Tuning a minibinder against a DUF4873 protein

The target is a DUF4873 domain-containing protein from Mycobacteriales.

Target sequence: MSTPADDAHFHDDPHEESDYIGPATIIVRGTEIEVDVELRGYREPIDGIFRWIGRAQPNAELAEIVGDLQRMPAVIRTPHSSREGHVGDVDFWGRYRVIGKSTPPFKVATELADVEAAE

Starting binder: NIIKIIKLIKIIKFFIKYIIKFLIYYLKKLSGGGNDDEDDDFEMEVFDMKEEFEELIKVFIELVKELIRELQ

The predicted pose of the binder on its target:
Amino acid sequence: MSTPADDAHFHDDPHEESDYIGPATIIVRGTEIEVDVELRGYREPIDGIFRWIGRAQPNAELAEIVGDLQRMPAVIRTPHSSREGHVGDVDFWGRYRVIGKSTPPFKVATELADVEAAE
Amino acid sequence: NIIKIIKLIKIIKFFIKYIIKFLIYYLKKLSGGGNDDEDDDFEMEVFDMKEEFEELIKVFIELVKELIRELQ
């Protein structure tokens, strides 16, 4: 009943400080910008909404388009997938914040076999 | 060096910006105010800003140490 297999499900994931570190394409106002990003996700326990946030490394093209805006609609594409989100709020180092909800553009730690068996 | 002093002023401007954003967030939480639809992700931004704030503190301390050494 209380076997390790049951406890080894998703919710046994370690604390994830960064779920994805690597190249991405940020598509903003129709311009595709290649930049490295560091992204992480978090599922709020109370409402169950998955949220993802991170930083894009300094990039002159991104800065030219976004400037000092707090939020601009964007698509974040990684080798895994493409997801809609927002980009803005540049920091001291010139890194732009990337934010999104629901499905992230990176792989969340999960067992594919469990997904297949569950339906 | 005047360039380092200008950099220090820029760091302080970002500190003030972060503090103001933290304050607005916590005041909204205390009032139970209606930012339901348009600022759902502000809570995530505050978390991320805390990390940036910590990184900026390290830069600030090092710059202040350098400035103090130059004054002596």

Every structure and every effect on binding described here is a computed prediction, presumably a reasonable guess, and none has been measured.

The binder is first altered by D40→A, in its second helix. Its predicted grip on the target is thereby tightened. The aspartate only grazes target R51, whereas the alanine rests against target E44. Nearby, binder D37 gains salt bridges to target R51 and K101, though it also nears the acidic D47, and binder K21 loses its bridge to target D89. Removing a negative charge beside E44 probably lets this end of the helix settle. The variant becomes the incumbent, the design that later variants build on and are compared with.

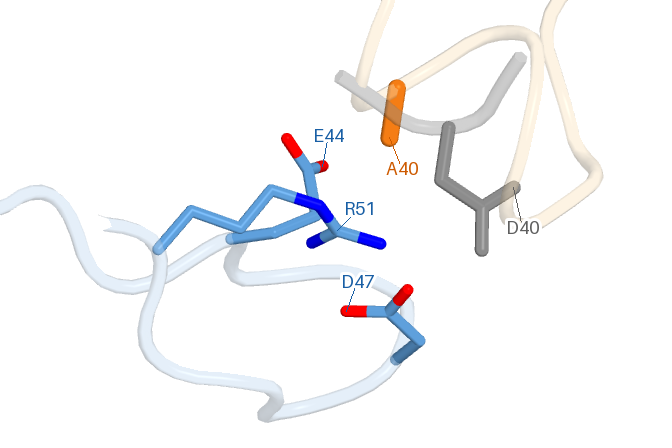
D40→A with target E44, D47 and R51, showing the old side chain in gray, the new one in orange and target residues in blue. The close-ups each come from a single predicted structure, whose polar contacts are dashed; a bond that most other predictions lack is treated as absent in the text.

Once K10→Q, K21→D and E55→D are in the sequence, affinity is expected to be much lower. In the first helix, Q10 retains little of the lysine's packing against target F92, and D21 makes no lasting contact. In the second, D55 still lies against target W93 but loses the salt bridge to R95, plausibly because aspartate is one carbon shorter. Binder K7 and K17 also let go of target F92 and D89, respectively. The mutations are discarded.

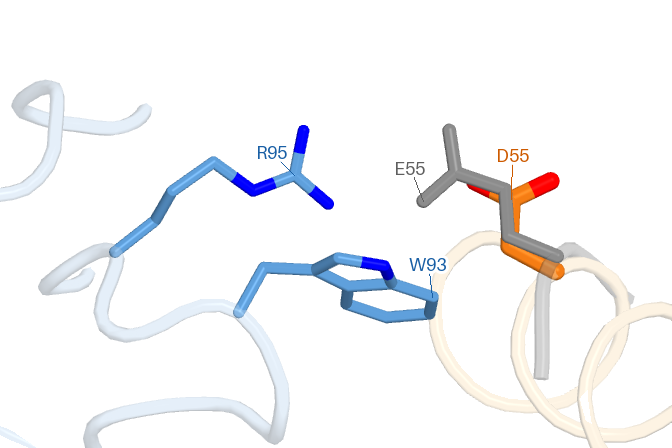
E55→D with target W93 and R95.

Predicted affinity following A40→T, D48→R and E51→D, with the incumbent as reference, decreases sharply. No reliable pose emerges, so only the old contacts offer clues. Binder D48 pairs with target R55 and R97, and binder E51 with target R40 and R55. Placing an arginine among these positive charges while shortening a neighboring acid may be the trouble, though the larger residue at 40 could also contribute. The incumbent stays.

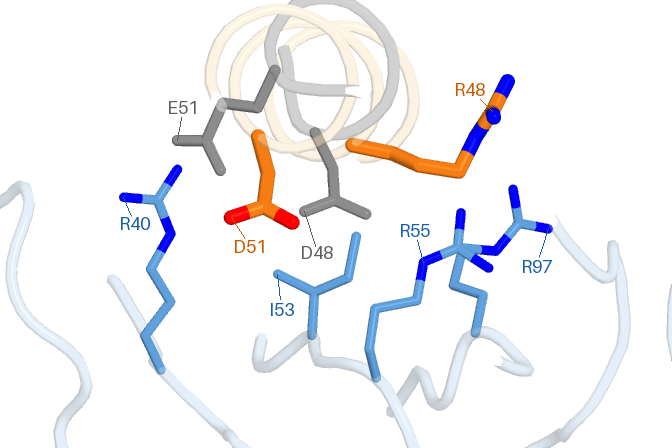
D48→R and E51→D with target R40, I53, R55 and R97.

The next variant carries Y18→F, E45→G and E52→Q. Its modelled hold on the target is greatly loosened, and its placement is uncertain. In the incumbent, Y18 only brushes target D91, E45 pairs with target R71 and lies against I99, and E52 bridges target R55 and R97. Glutamine keeps the size of glutamate without the charge, and glycine tends to destabilize a helix. Either could matter, and the variant is dropped.

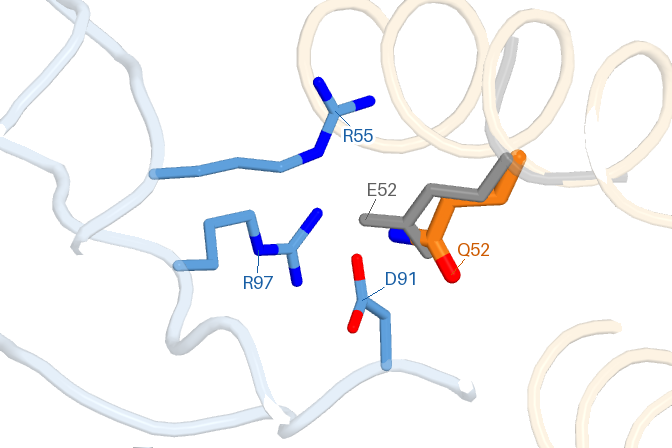
E52→Q with target R55, D91 and R97.

With D37→E, D48→A and E51→I in place, computed affinity is far lower. Again there is no trustworthy pose. All three original acids form salt bridges: D37 with target R51 and K101, D48 with R55 and R97, and E51 with R40 and R55. The variant lengthens one and neutralizes the others, and it cannot tell us which change is costly. None is retained.

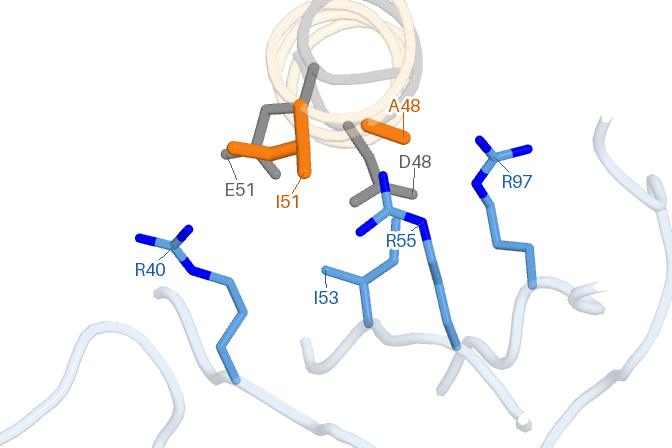
D48→A and E51→I with target R40, I53, R55 and R97.

Following M44→F, E45→Q, E55→L and V59→M, predicted affinity falls steeply. F44 keeps the methionine's contacts with target R51, W52 and I53 and adds Y42, while M59 touches target F92 and W93 just as the valine does. However, Q45 gives up the salt bridge to target R71, L55 gives up the one to R95, and binder D48 loses its bridge to target R55. New bridges from binder K21 and D41 evidently do not compensate. Larger side chains may unsettle the fit even while touching the same partners. The incumbent is unchanged.

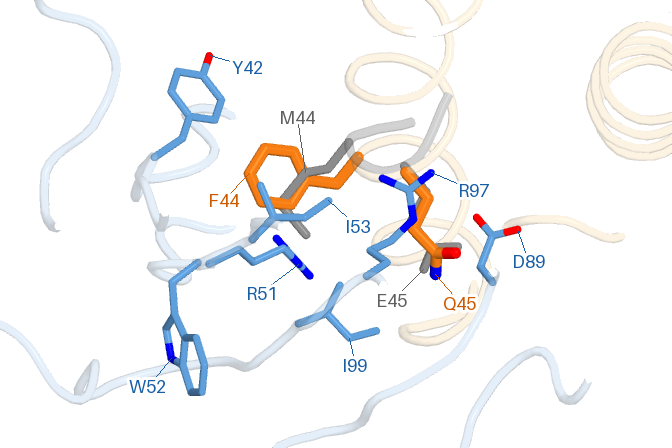
M44→F and E45→Q with target Y42, R51, W52, I53, R97 and I99.

The binder is next altered by F14→V, A40→V, D48→E and E52→D. Its expected grip is much weakened, with no dependable pose. Every charge is preserved, so net charge alone cannot account for the result. The acids facing target R55 and R97 change their reach, and valine offers less surface than F14, which lies against target D91 and F92. Valine also favors a helix less than the alanine at 40. The set is rejected.

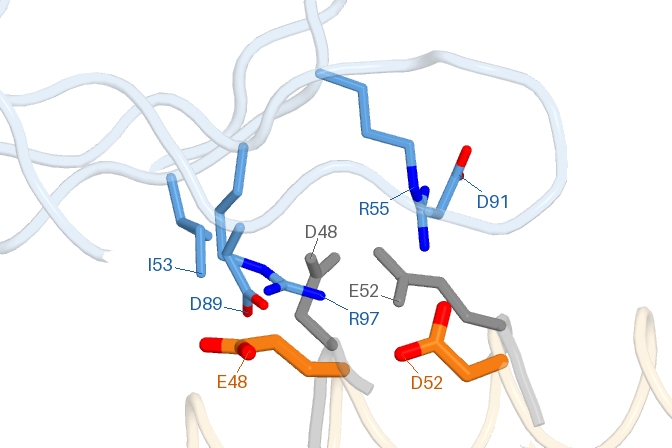
D48→E and E52→D with target I53, R55, D91 and R97.

Once L56→Y is in the second helix, affinity is predicted to be much lower. Like the leucine, the tyrosine sits against target F92 and W93, and it even adds a hydrogen bond to the F92 backbone. But binder F14 loses contact with target D91 and F92, and binder E52 stops packing against target R55. Since this mutation comes alone, the loss belongs to it: the ring probably crowds the place where both helices meet the target loop. Leucine stays.

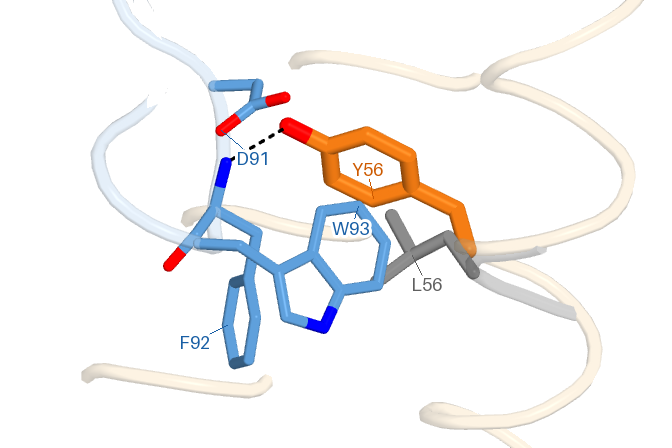
L56→Y with target D91, F92 and W93.

Modelled affinity after F14→H, D41→K, D48→H and E52→I decreases greatly relative to the incumbent. The binder cannot be placed with confidence. Lysine reverses a charge that pairs with target R51 and K101, the acids facing target R55 and R97 disappear, and histidine brings a more polar ring to target F92. Stripping so much negative charge from opposite a basic surface is a likely cause. These mutations are left behind.

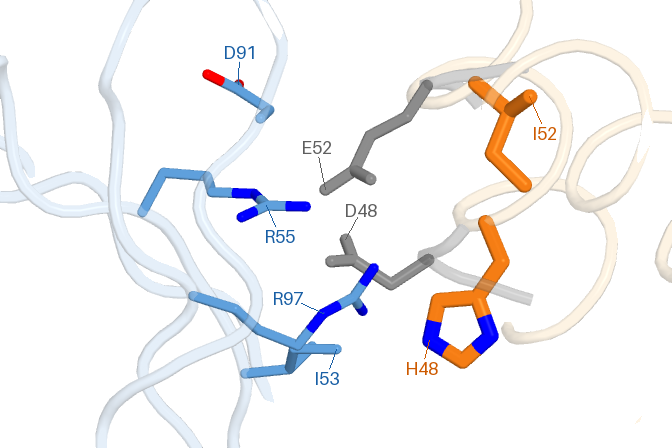
D48→H and E52→I with target I53, R55, D91 and R97.

Another variant combines L27→I, D41→E, E45→I and F47→R. Its predicted hold on the target is strengthened. The longer E41 leaves target R51 and K101 to pair with R71 and touch I99. It thus takes over the bridge formerly made by binder E45, while I45 lies against target R97 and I99. Binder R47 just reaches target Y42, position 27 has no regular partner, and binder K10 gains a hydrogen bond to the backbone of target F92. The handover of R71 may be what makes a nonpolar residue acceptable at 45, although no mutation is isolated. All four enter the new incumbent.

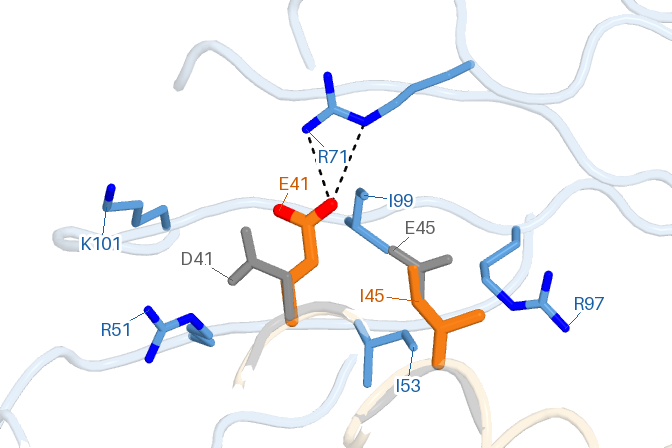
E45→I and D41→E with target R51, R71, R97, I99 and K101.

With K17→E, K21→Q, D48→L and E52→Y introduced, affinity is expected to be far lower. No convincing pose is found. In the incumbent, K17 hydrogen-bonds to the backbone of target V90, and K21 lies near target D89, so the changes make the first helix more negative beside an acidic loop. Meanwhile, bulky neutral residues replace the acids that engage target R40, R55 and R97. Both effects could hurt, and the variant is set aside.

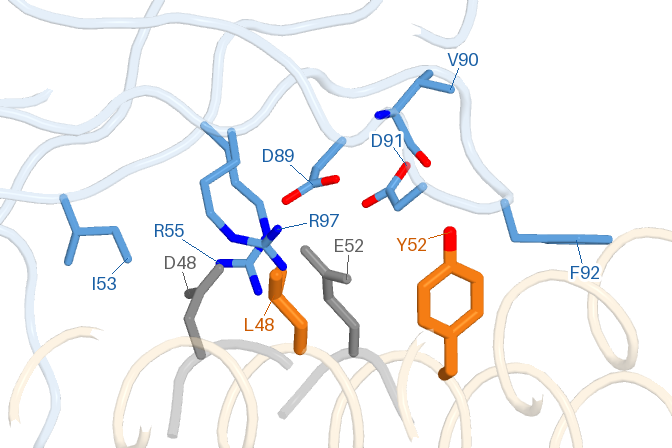
D48→L and E52→Y with target I53, R55, D89, D91 and R97.

Following D36→E, D48→A and M49→N, predicted affinity increases over the incumbent's. E36 rests on target I46, which the aspartate hardly reaches, and N49 hydrogen-bonds to target R97, which the methionine only skims. A48 surrenders the aspartate's salt bridges to target R40, R55 and R97 and makes only light contact. An acid at 48 is therefore dispensable here, perhaps because binder E51 and E52 still serve those arginines. The earlier loss with D48→A may have come from its companion mutations or the different background. This variant becomes the incumbent.

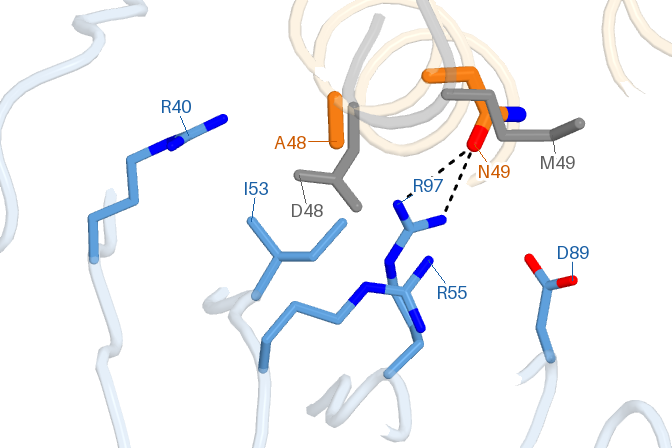
D48→A and M49→N with target R40, I53, R55 and R97.

The binder is then altered by E36→P. Its modelled grip stays about as it was. Proline only brushes target I46 and D47, giving up the glutamate's closer packing on I46. That contact apparently matters little, and proline is often tolerated near the start of a helix. With no clear gain, E36 is kept.

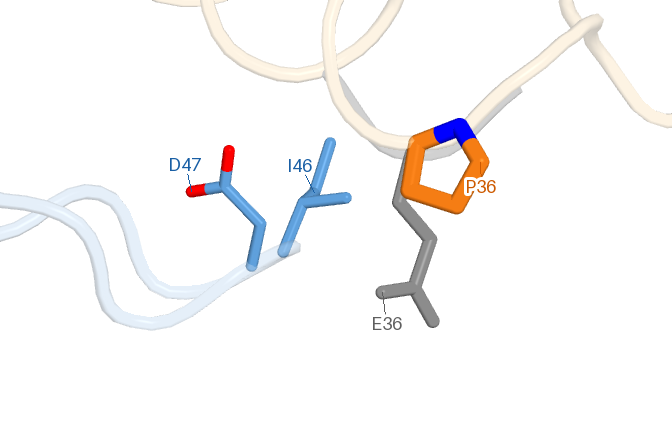
E36→P with target I46 and D47.

Once I11→F, D37→E, E52→P and V59→A are present, computed affinity is much lower. F11 still meets target F92, but E37 keeps the bridge to target K101 while losing R51. P52 forfeits the bridges to target R55 and R97 and puts a helix breaker in mid-helix. A59 loses target F92 and scarcely reaches W93. The binder seems to be weakened at several points along its second helix, and the incumbent stands.

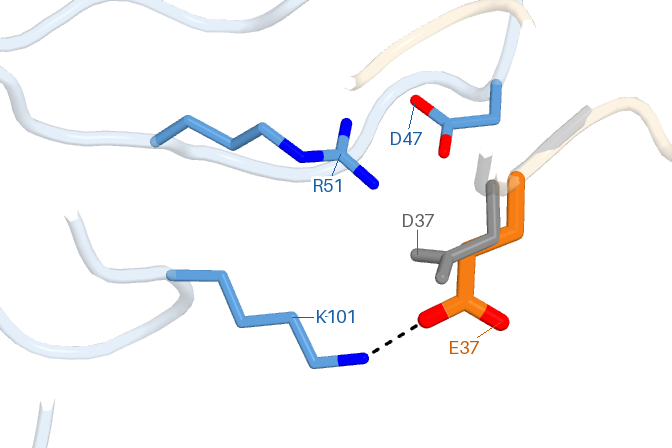
D37→E with target D47, R51 and K101.

Predicted affinity following K10→E, F14→Q, A48→Y and E52→W drops far below the incumbent's. Y48 gains a hydrogen bond to target E38 and spreads over R40, I53, G54 and R55. Yet W52 cannot form the salt bridges to target R55 and R97, and binder N49 loses R97 too. In the first helix, E10 loses the hydrogen bond to the backbone of target F92, and Q14 no longer touches that residue. The added aromatic surface appears to be a poor trade for these specific pairings, and nothing is carried forward.

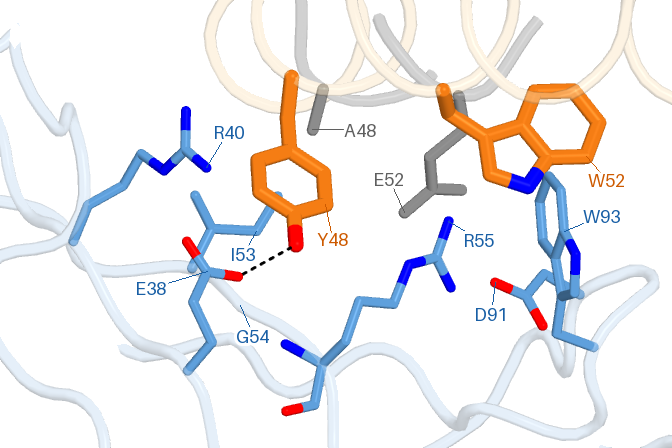
E52→W and A48→Y with target E38, R40, I53, R55 and D91.

The binder is altered by I6→K, K50→M and E54→K. Its expected hold on the target is essentially unchanged. None of these positions has a persistent contact before or after, which probably explains why even a charge reversal is tolerated. The incumbent is retained.

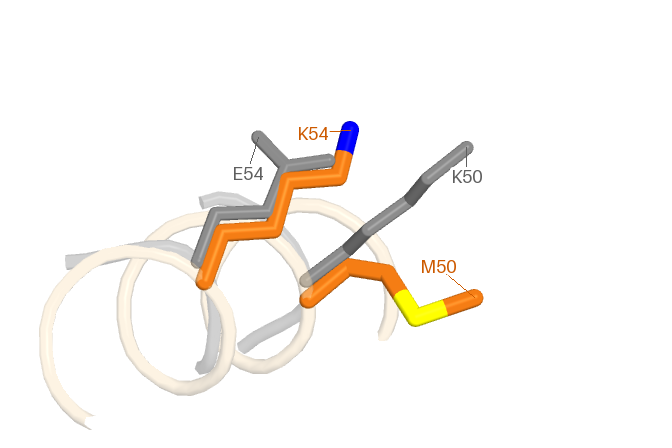
E54→K and K50→M, with no target residue close enough to be drawn.

The best design overall carries L27→I, D36→E, D40→A, D41→E, E45→I, F47→R, D48→A and M49→N. It is predicted to bind far better than the starting binder, and its modelled interface is a confident one.

Final binder: NIIKIIKLIKIIKFFIKYIIKFLIYYIKKLSGGGNEDEDAEFEMIVRANKEEFEELIKVFIELVKELIRELQ

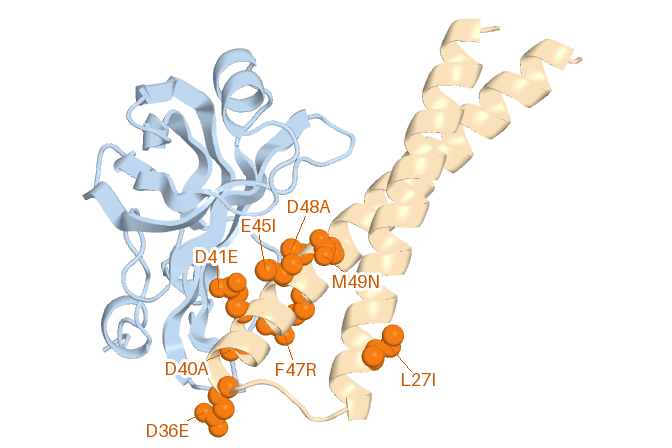
The whole final complex, with the target in pale blue, the binder in pale orange and side chains that differ from the start as orange spheres.

The predictions favor a binder that closely surrounds the target's F92 and W93. Binder K7, K10, I11 and F14 meet F92 from the first helix, while L56 and V59 meet both rings from the second. Position 56 seems to need a moderately sized aliphatic side chain, since tyrosine alone causes a large predicted loss. Further along, binder M44 covers target Y42, R51, W52 and I53, and the small, neutral A40 suits the spot beside target E44.

Around this packing, the predictions favor acids with the reach to meet the target's basic residues: binder D37 for R51 and K101, E41 for R71, E51 for R40, E52 for R55 and R97, and E55 for R95. Binder N49 adds a hydrogen bond to target R97, while binder K21 and R47 pair with target D89 and E44. Position 48 can do without its acid when alanine accompanies E36 and N49, and positions 6, 36, 50 and 54 appear tolerant.

The changes to avoid are extra bulk at 56 and replacement of F14, E51, E52 or E55. Every variant that alters one of those last four has much lower predicted affinity, although always alongside other mutations, so their individual importance remains an inference.